User: How can a small protein grip a surface that mixes positively charged arginines, nonpolar side chains and exposed backbone? The target is the YjcQ protein from Chitinophagaceae, possibly one domain of it.

Target sequence: MDNTYQTLQTLYRIVREETHPEQYLCTPREMVLHSTFGWDLIHKHLISLAEEGLVILQQLDTPHCYITPEGIELVRSAIPEETEKAGVGLVLNEKLV

Starting minibinder, 63 residues: PSAEEYKSSEASRLIYMEEFGLSDAQFDRVDAWRVAFAMENPNASPDEYYESLVAFVAKVKAQ

Advisor: It has to cover the nonpolar groups while giving the polar ones partners to replace the water they lose. All structures and binding effects here are computed predictions, with no experimental measurement behind them. Each step mutates the parent sequence, meaning the best binder so far.

User: What do S45Y and L53W do together?

Advisor: Predicted binding is weaker, so both are dropped. In the parent, loop residue S45 has no steady contact, and L53 in helix 3 only grazes target L33. The variant cannot be placed reliably on the target, so contacts cannot explain the loss.

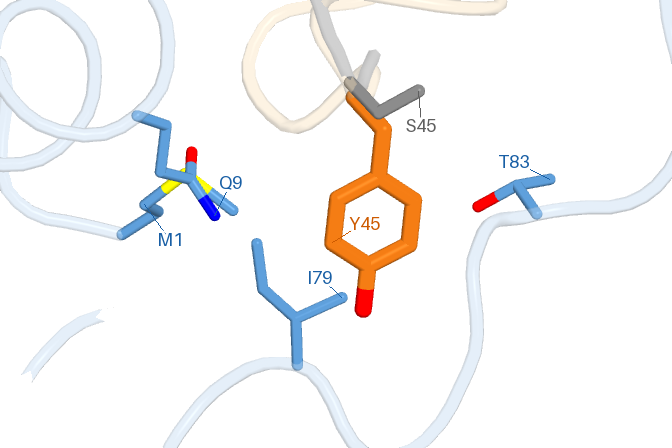
S45Y overlaid on the parent's pose, with the old side chain gray, the new one orange, and target M1, Q9, I79 and T83 blue. In every panel, a dashed line is a polar contact in that particular model; only those that persist from model to model count as bonds in the text.

User: What about S12D, in helix 1?

Advisor: It is predicted to boost binding and joins the parent sequence. Aspartate keeps serine's hydrogen bond to the backbone of target W39 and adds packing against V32 and G38. A carboxylate is plausibly the better partner for a backbone NH.

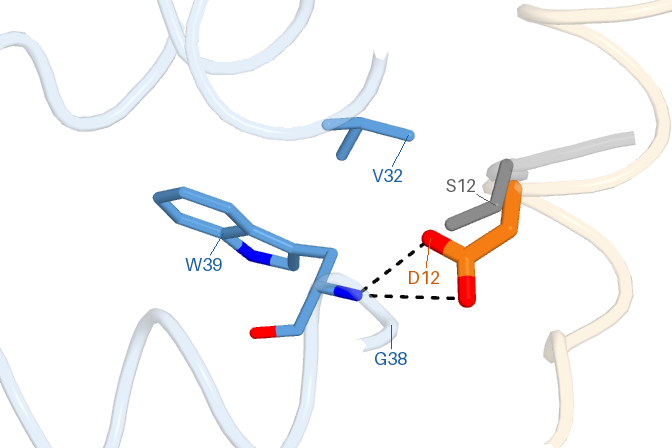
S12D beside target V32, G38 and W39.

User: And D47R, in helix 3?

Advisor: That gives a poorer predicted binder, so D47 stays. Aspartate forms salt bridges with target R13 and R16. Arginine rests against R13 but brings positive charge close to both, probably causing repulsion.

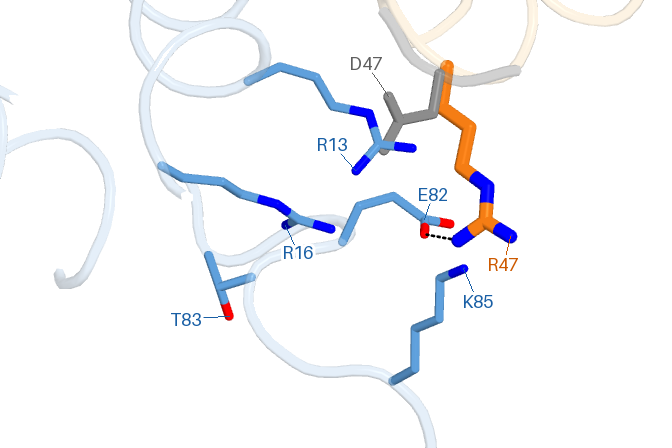
D47R with target R13, R16, E82, T83 and K85.

User: How does Y50W fare, in the same helix?

Advisor: Predicted binding is about the same, and Y50 remains. Tyrosine lies against target H34, while tryptophan also reaches R13 and L33, so wider contact does not guarantee a gain.

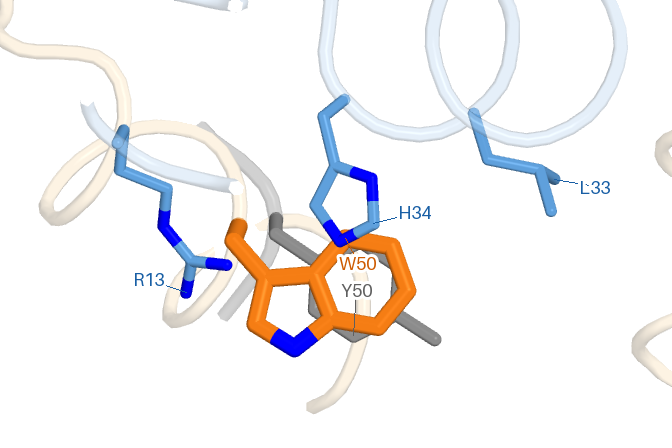
Y50W with target R13, L33 and H34.

User: What happens with A44Y, in the loop before helix 3?

Advisor: It is about level by the score and is not kept. Alanine has no steady partner, whereas tyrosine packs and hydrogen-bonds with target Q6 and T36. Elsewhere, binder R34 gains packing against target T36, and binder D12 loses it against target V32. The contacts leave the lack of benefit unexplained.

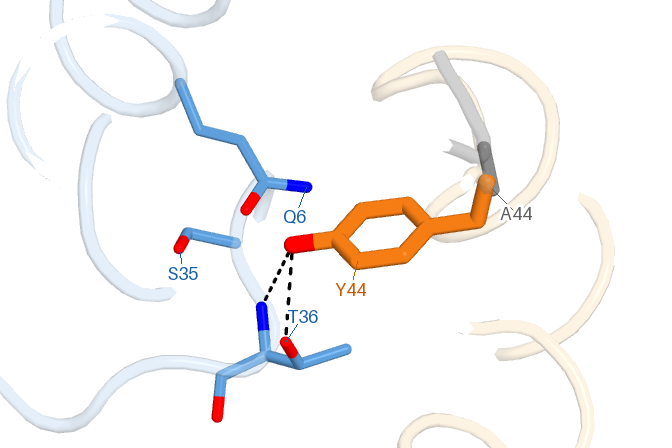
A44Y near target Q6, S35 and T36.

User: And S52K, in helix 3?

Advisor: Predicted binding hardly changes, so the parent stands. Neither residue steadily touches the target, although binder Y16 gains a hydrogen bond to the backbone of target S35.

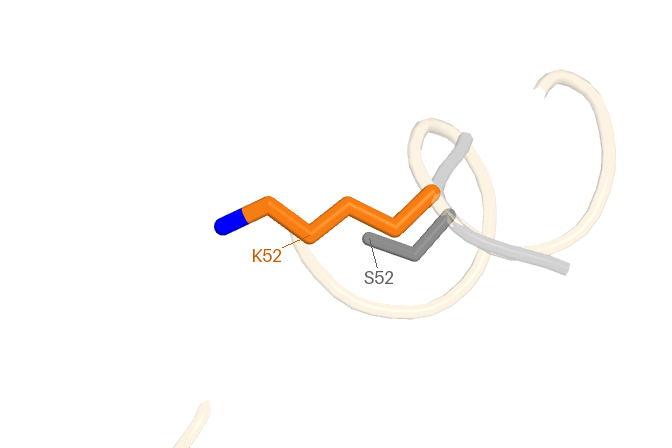
S52K, with no target residue close enough to draw.

User: What comes of combining S2P, A11F and S45D?

Advisor: Predicted binding is stronger, and all three carry forward. None of the old residues has a steady contact, nor does the new loop proline. F11, in helix 1, settles against target P28 and W39, a natural setting for an aromatic ring, and loop residue D45 forms a salt bridge with target R13. Binder R34 gains packing with target T36, while binder D12 loses target V32. This step cannot assign credit to any one mutation.

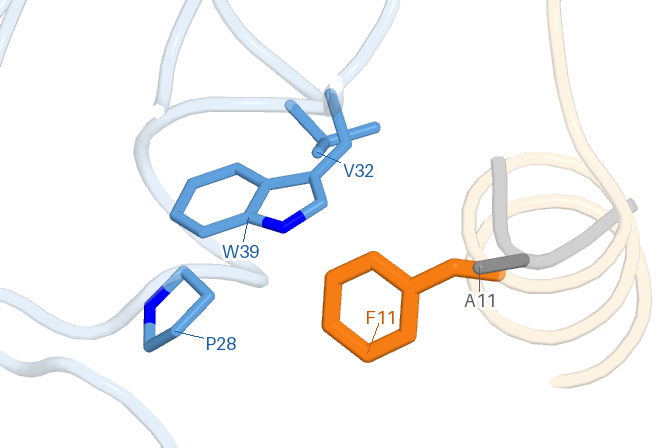
A11F with target P28, V32 and W39.

User: How about K7N with D47Y?

Advisor: The pair makes a comparable predicted binder and is set aside. Loop position 7 only brushes target G38 either way. Y47 trades the salt bridges to target R13 and R16 for glancing contact with R13 and E17. Those bridges seem dispensable in this parent, which suggests that D47R suffers mainly from its positive charge.

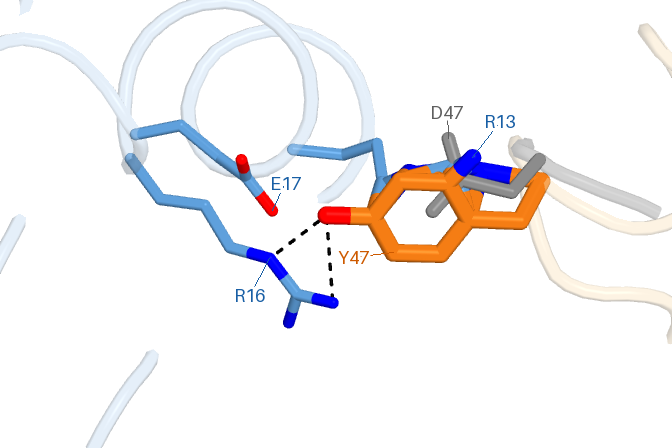
D47Y with target R13, R16 and E17.

User: What does S9K do, in the loop before helix 1?

Advisor: It is predicted to diminish binding, so S9 stays. Serine lightly touches target D40, but lysine finds no steady partner despite that nearby acid. Binder Y6 loses its packing against target F37, and binder R34 its hydrogen bond to the backbone of target T36, so the harm may be indirect.

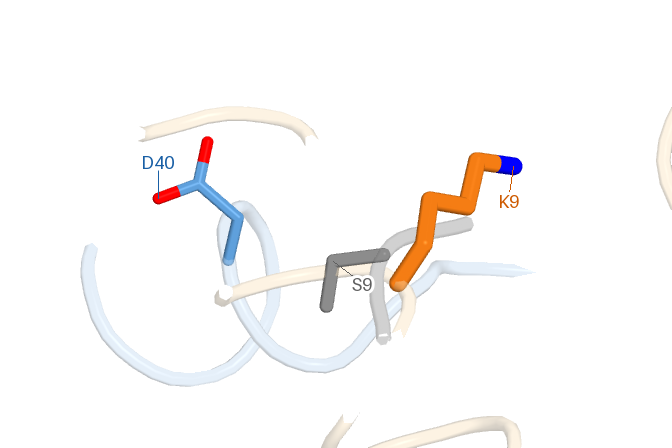
S9K with target D40.

User: And I15V, in helix 1?

Advisor: Predicted binding is essentially unchanged, and the parent keeps I15. Both side chains sit against target R29, V32 and L33, and with valine, binder F11 also reaches target V32. Isoleucine's extra carbon appears to add little.

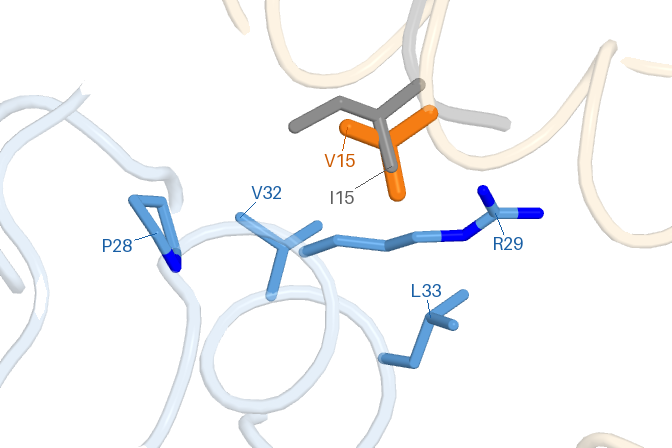
I15V among target P28, R29, V32 and L33.

User: What about A58K, in helix 3?

Advisor: The two sequences are similar by the score, so A58 remains. Neither residue makes lasting contact with the target.

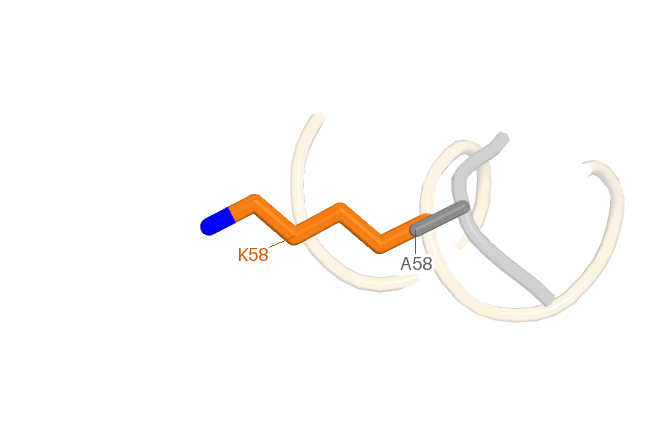
A58K, with no target residue near enough to show.

User: How do D12V, E19Q and P46Q fare together?

Advisor: Predicted binding is far weaker, and all are discarded. In helix 1, V12 touches target V32 and W39 but cannot make aspartate's hydrogen bond to the W39 backbone. Q19 still meets target L33 but reduces the R29 salt bridge to a hydrogen bond. In helix 3, Q46 exchanges proline's packing against target T10 and R13 for R13 and H34, hydrogen-bonding to the latter. Binder R34 also loses packing against target T36. Removing two carboxylates is a plausible cause, though the effects are not separated.

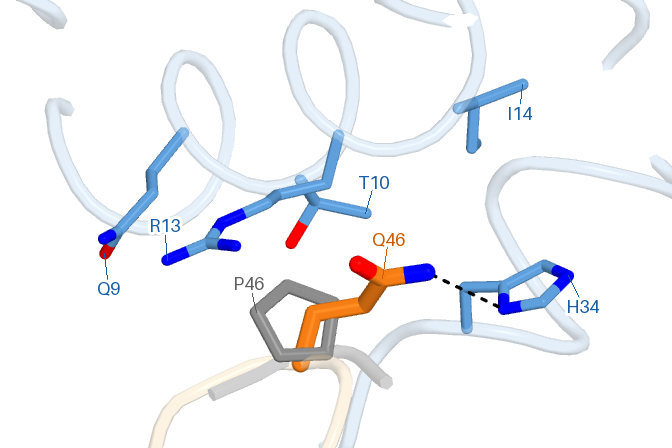
P46Q with target Q9, T10, R13, I14 and H34.

User: And D12S alone?

Advisor: This reversal is far inferior by the score, so D12 stays. Serine retains the hydrogen bond to the backbone of target W39 but loses the packing against G38 and W39, and binder R34 again loses packing with target T36. A hydrogen bond alone seems insufficient, and aspartate's charge and fit probably both matter.

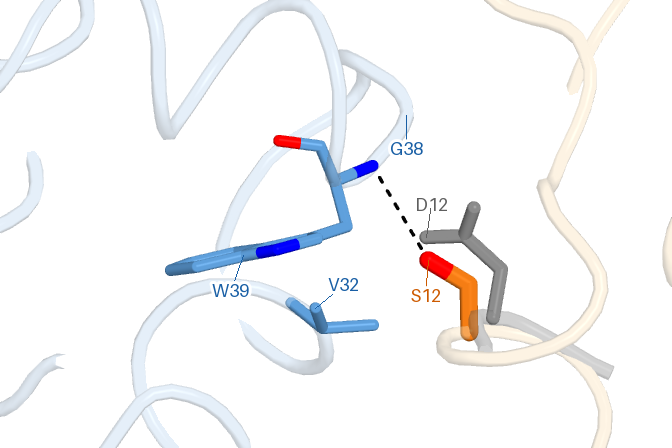
D12S beside target V32, G38 and W39.

User: What happens with E5Y and D45S, both in loops?

Advisor: They yield a better predicted binder, which becomes the parent sequence. E5 hydrogen-bonds to target N3 and touches L41. Y5 spreads across target N3, F37 and L41, and its backbone hydrogen-bonds to that of G38. S45 gives up the salt bridge to target R13 and only skims it. The ring's broader coverage is the likelier source of the gain, but neither mutation is isolated.

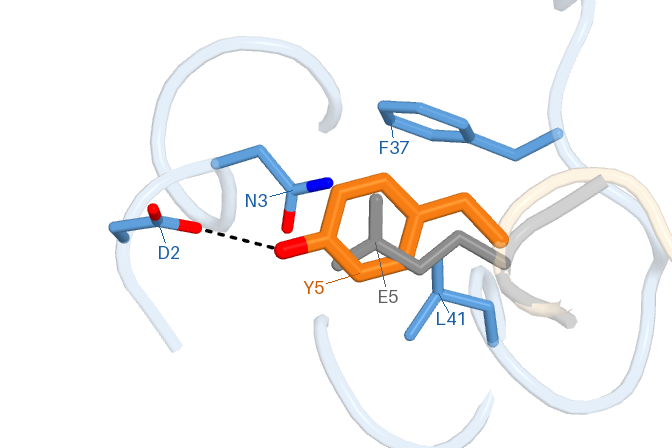
E5Y with target D2, N3, F37 and L41.

User: What does I15E do?

Advisor: It is superior by the score and is adopted. Isoleucine's packing against target R29, V32 and L33 gives way to packing and a salt bridge with R29 alone. Meanwhile binder F11 picks up target V32, and binder Y49 picks up target L33. Since valine makes little difference here, charge pairing probably matters more than nonpolar bulk.

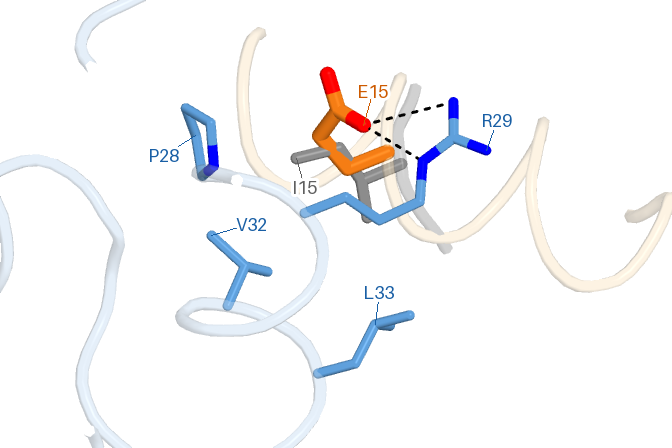
I15E among target P28, R29, V32 and L33.

User: And Y5E with E15I?

Advisor: Together they are predicted to diminish binding greatly, so the parent stands. E5 only grazes the target residues that tyrosine engages: N3, F37, G38 and L41. I15 regains target V32 and L33 but forfeits the R29 salt bridge. Binder F11 and E19 also lose packing against target V32 and R29, respectively. This fits a role for both Y5 and E15, without showing their shares.

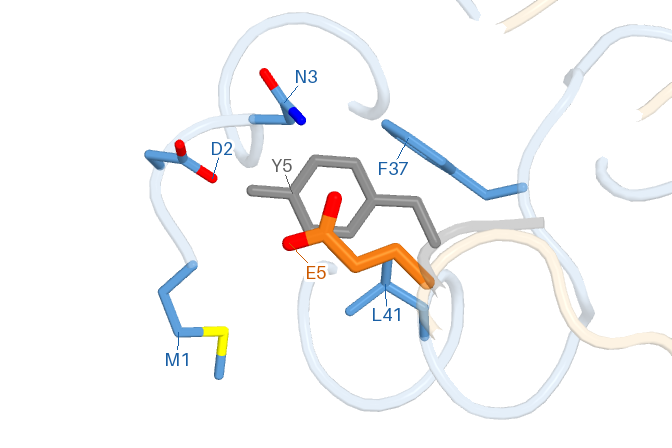
Y5E with target M1, D2, N3, F37 and L41.

User: Which design is best overall?

Advisor: The one carrying S2P, E5Y, A11F, S12D and I15E. Its predicted binding is far stronger than the starting design's, and its interface is modelled with confidence.

Final sequence: PPAEYYKSSEFDRLEYMEEFGLSDAQFDRVDAWRVAFAMENPNASPDEYYESLVAFVAKVKAQ

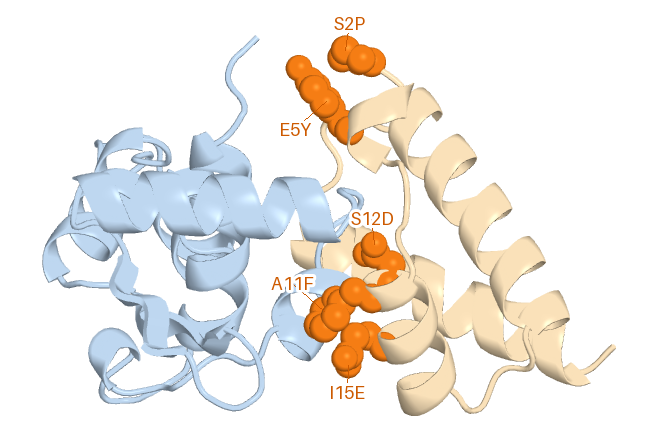
The final complex, with the target pale blue, the binder pale orange and side chains that differ from the start as orange spheres.

User: So what does this target want from a binder?

Advisor: The predictions favor well-placed acids alongside aromatic rings. The clearest cases are binder D12, at the backbone of target W39, and binder E15, which joins E18 and E19 around target R29. Combined mutations support binder Y5 against target N3, F37 and L41, and binder F11 against target P28, V32 and W39.

Retained residues complete the modelled interface, though most are not tested individually. Binder aromatics Y6, Y16, F20, F37, Y49 and Y50 cover the target from V32 to F37, binder R34 hydrogen-bonds to the backbone of target T36, and binder P46 and D47 meet the helix bearing target R13.

The predictions argue against arginine at binder position 47, lysine at 9, losing the aspartate at 12, and pairing Y45 with W53. Extra bulk at 44 or 50, or lysine at 52 or 58, brings no clear predicted benefit.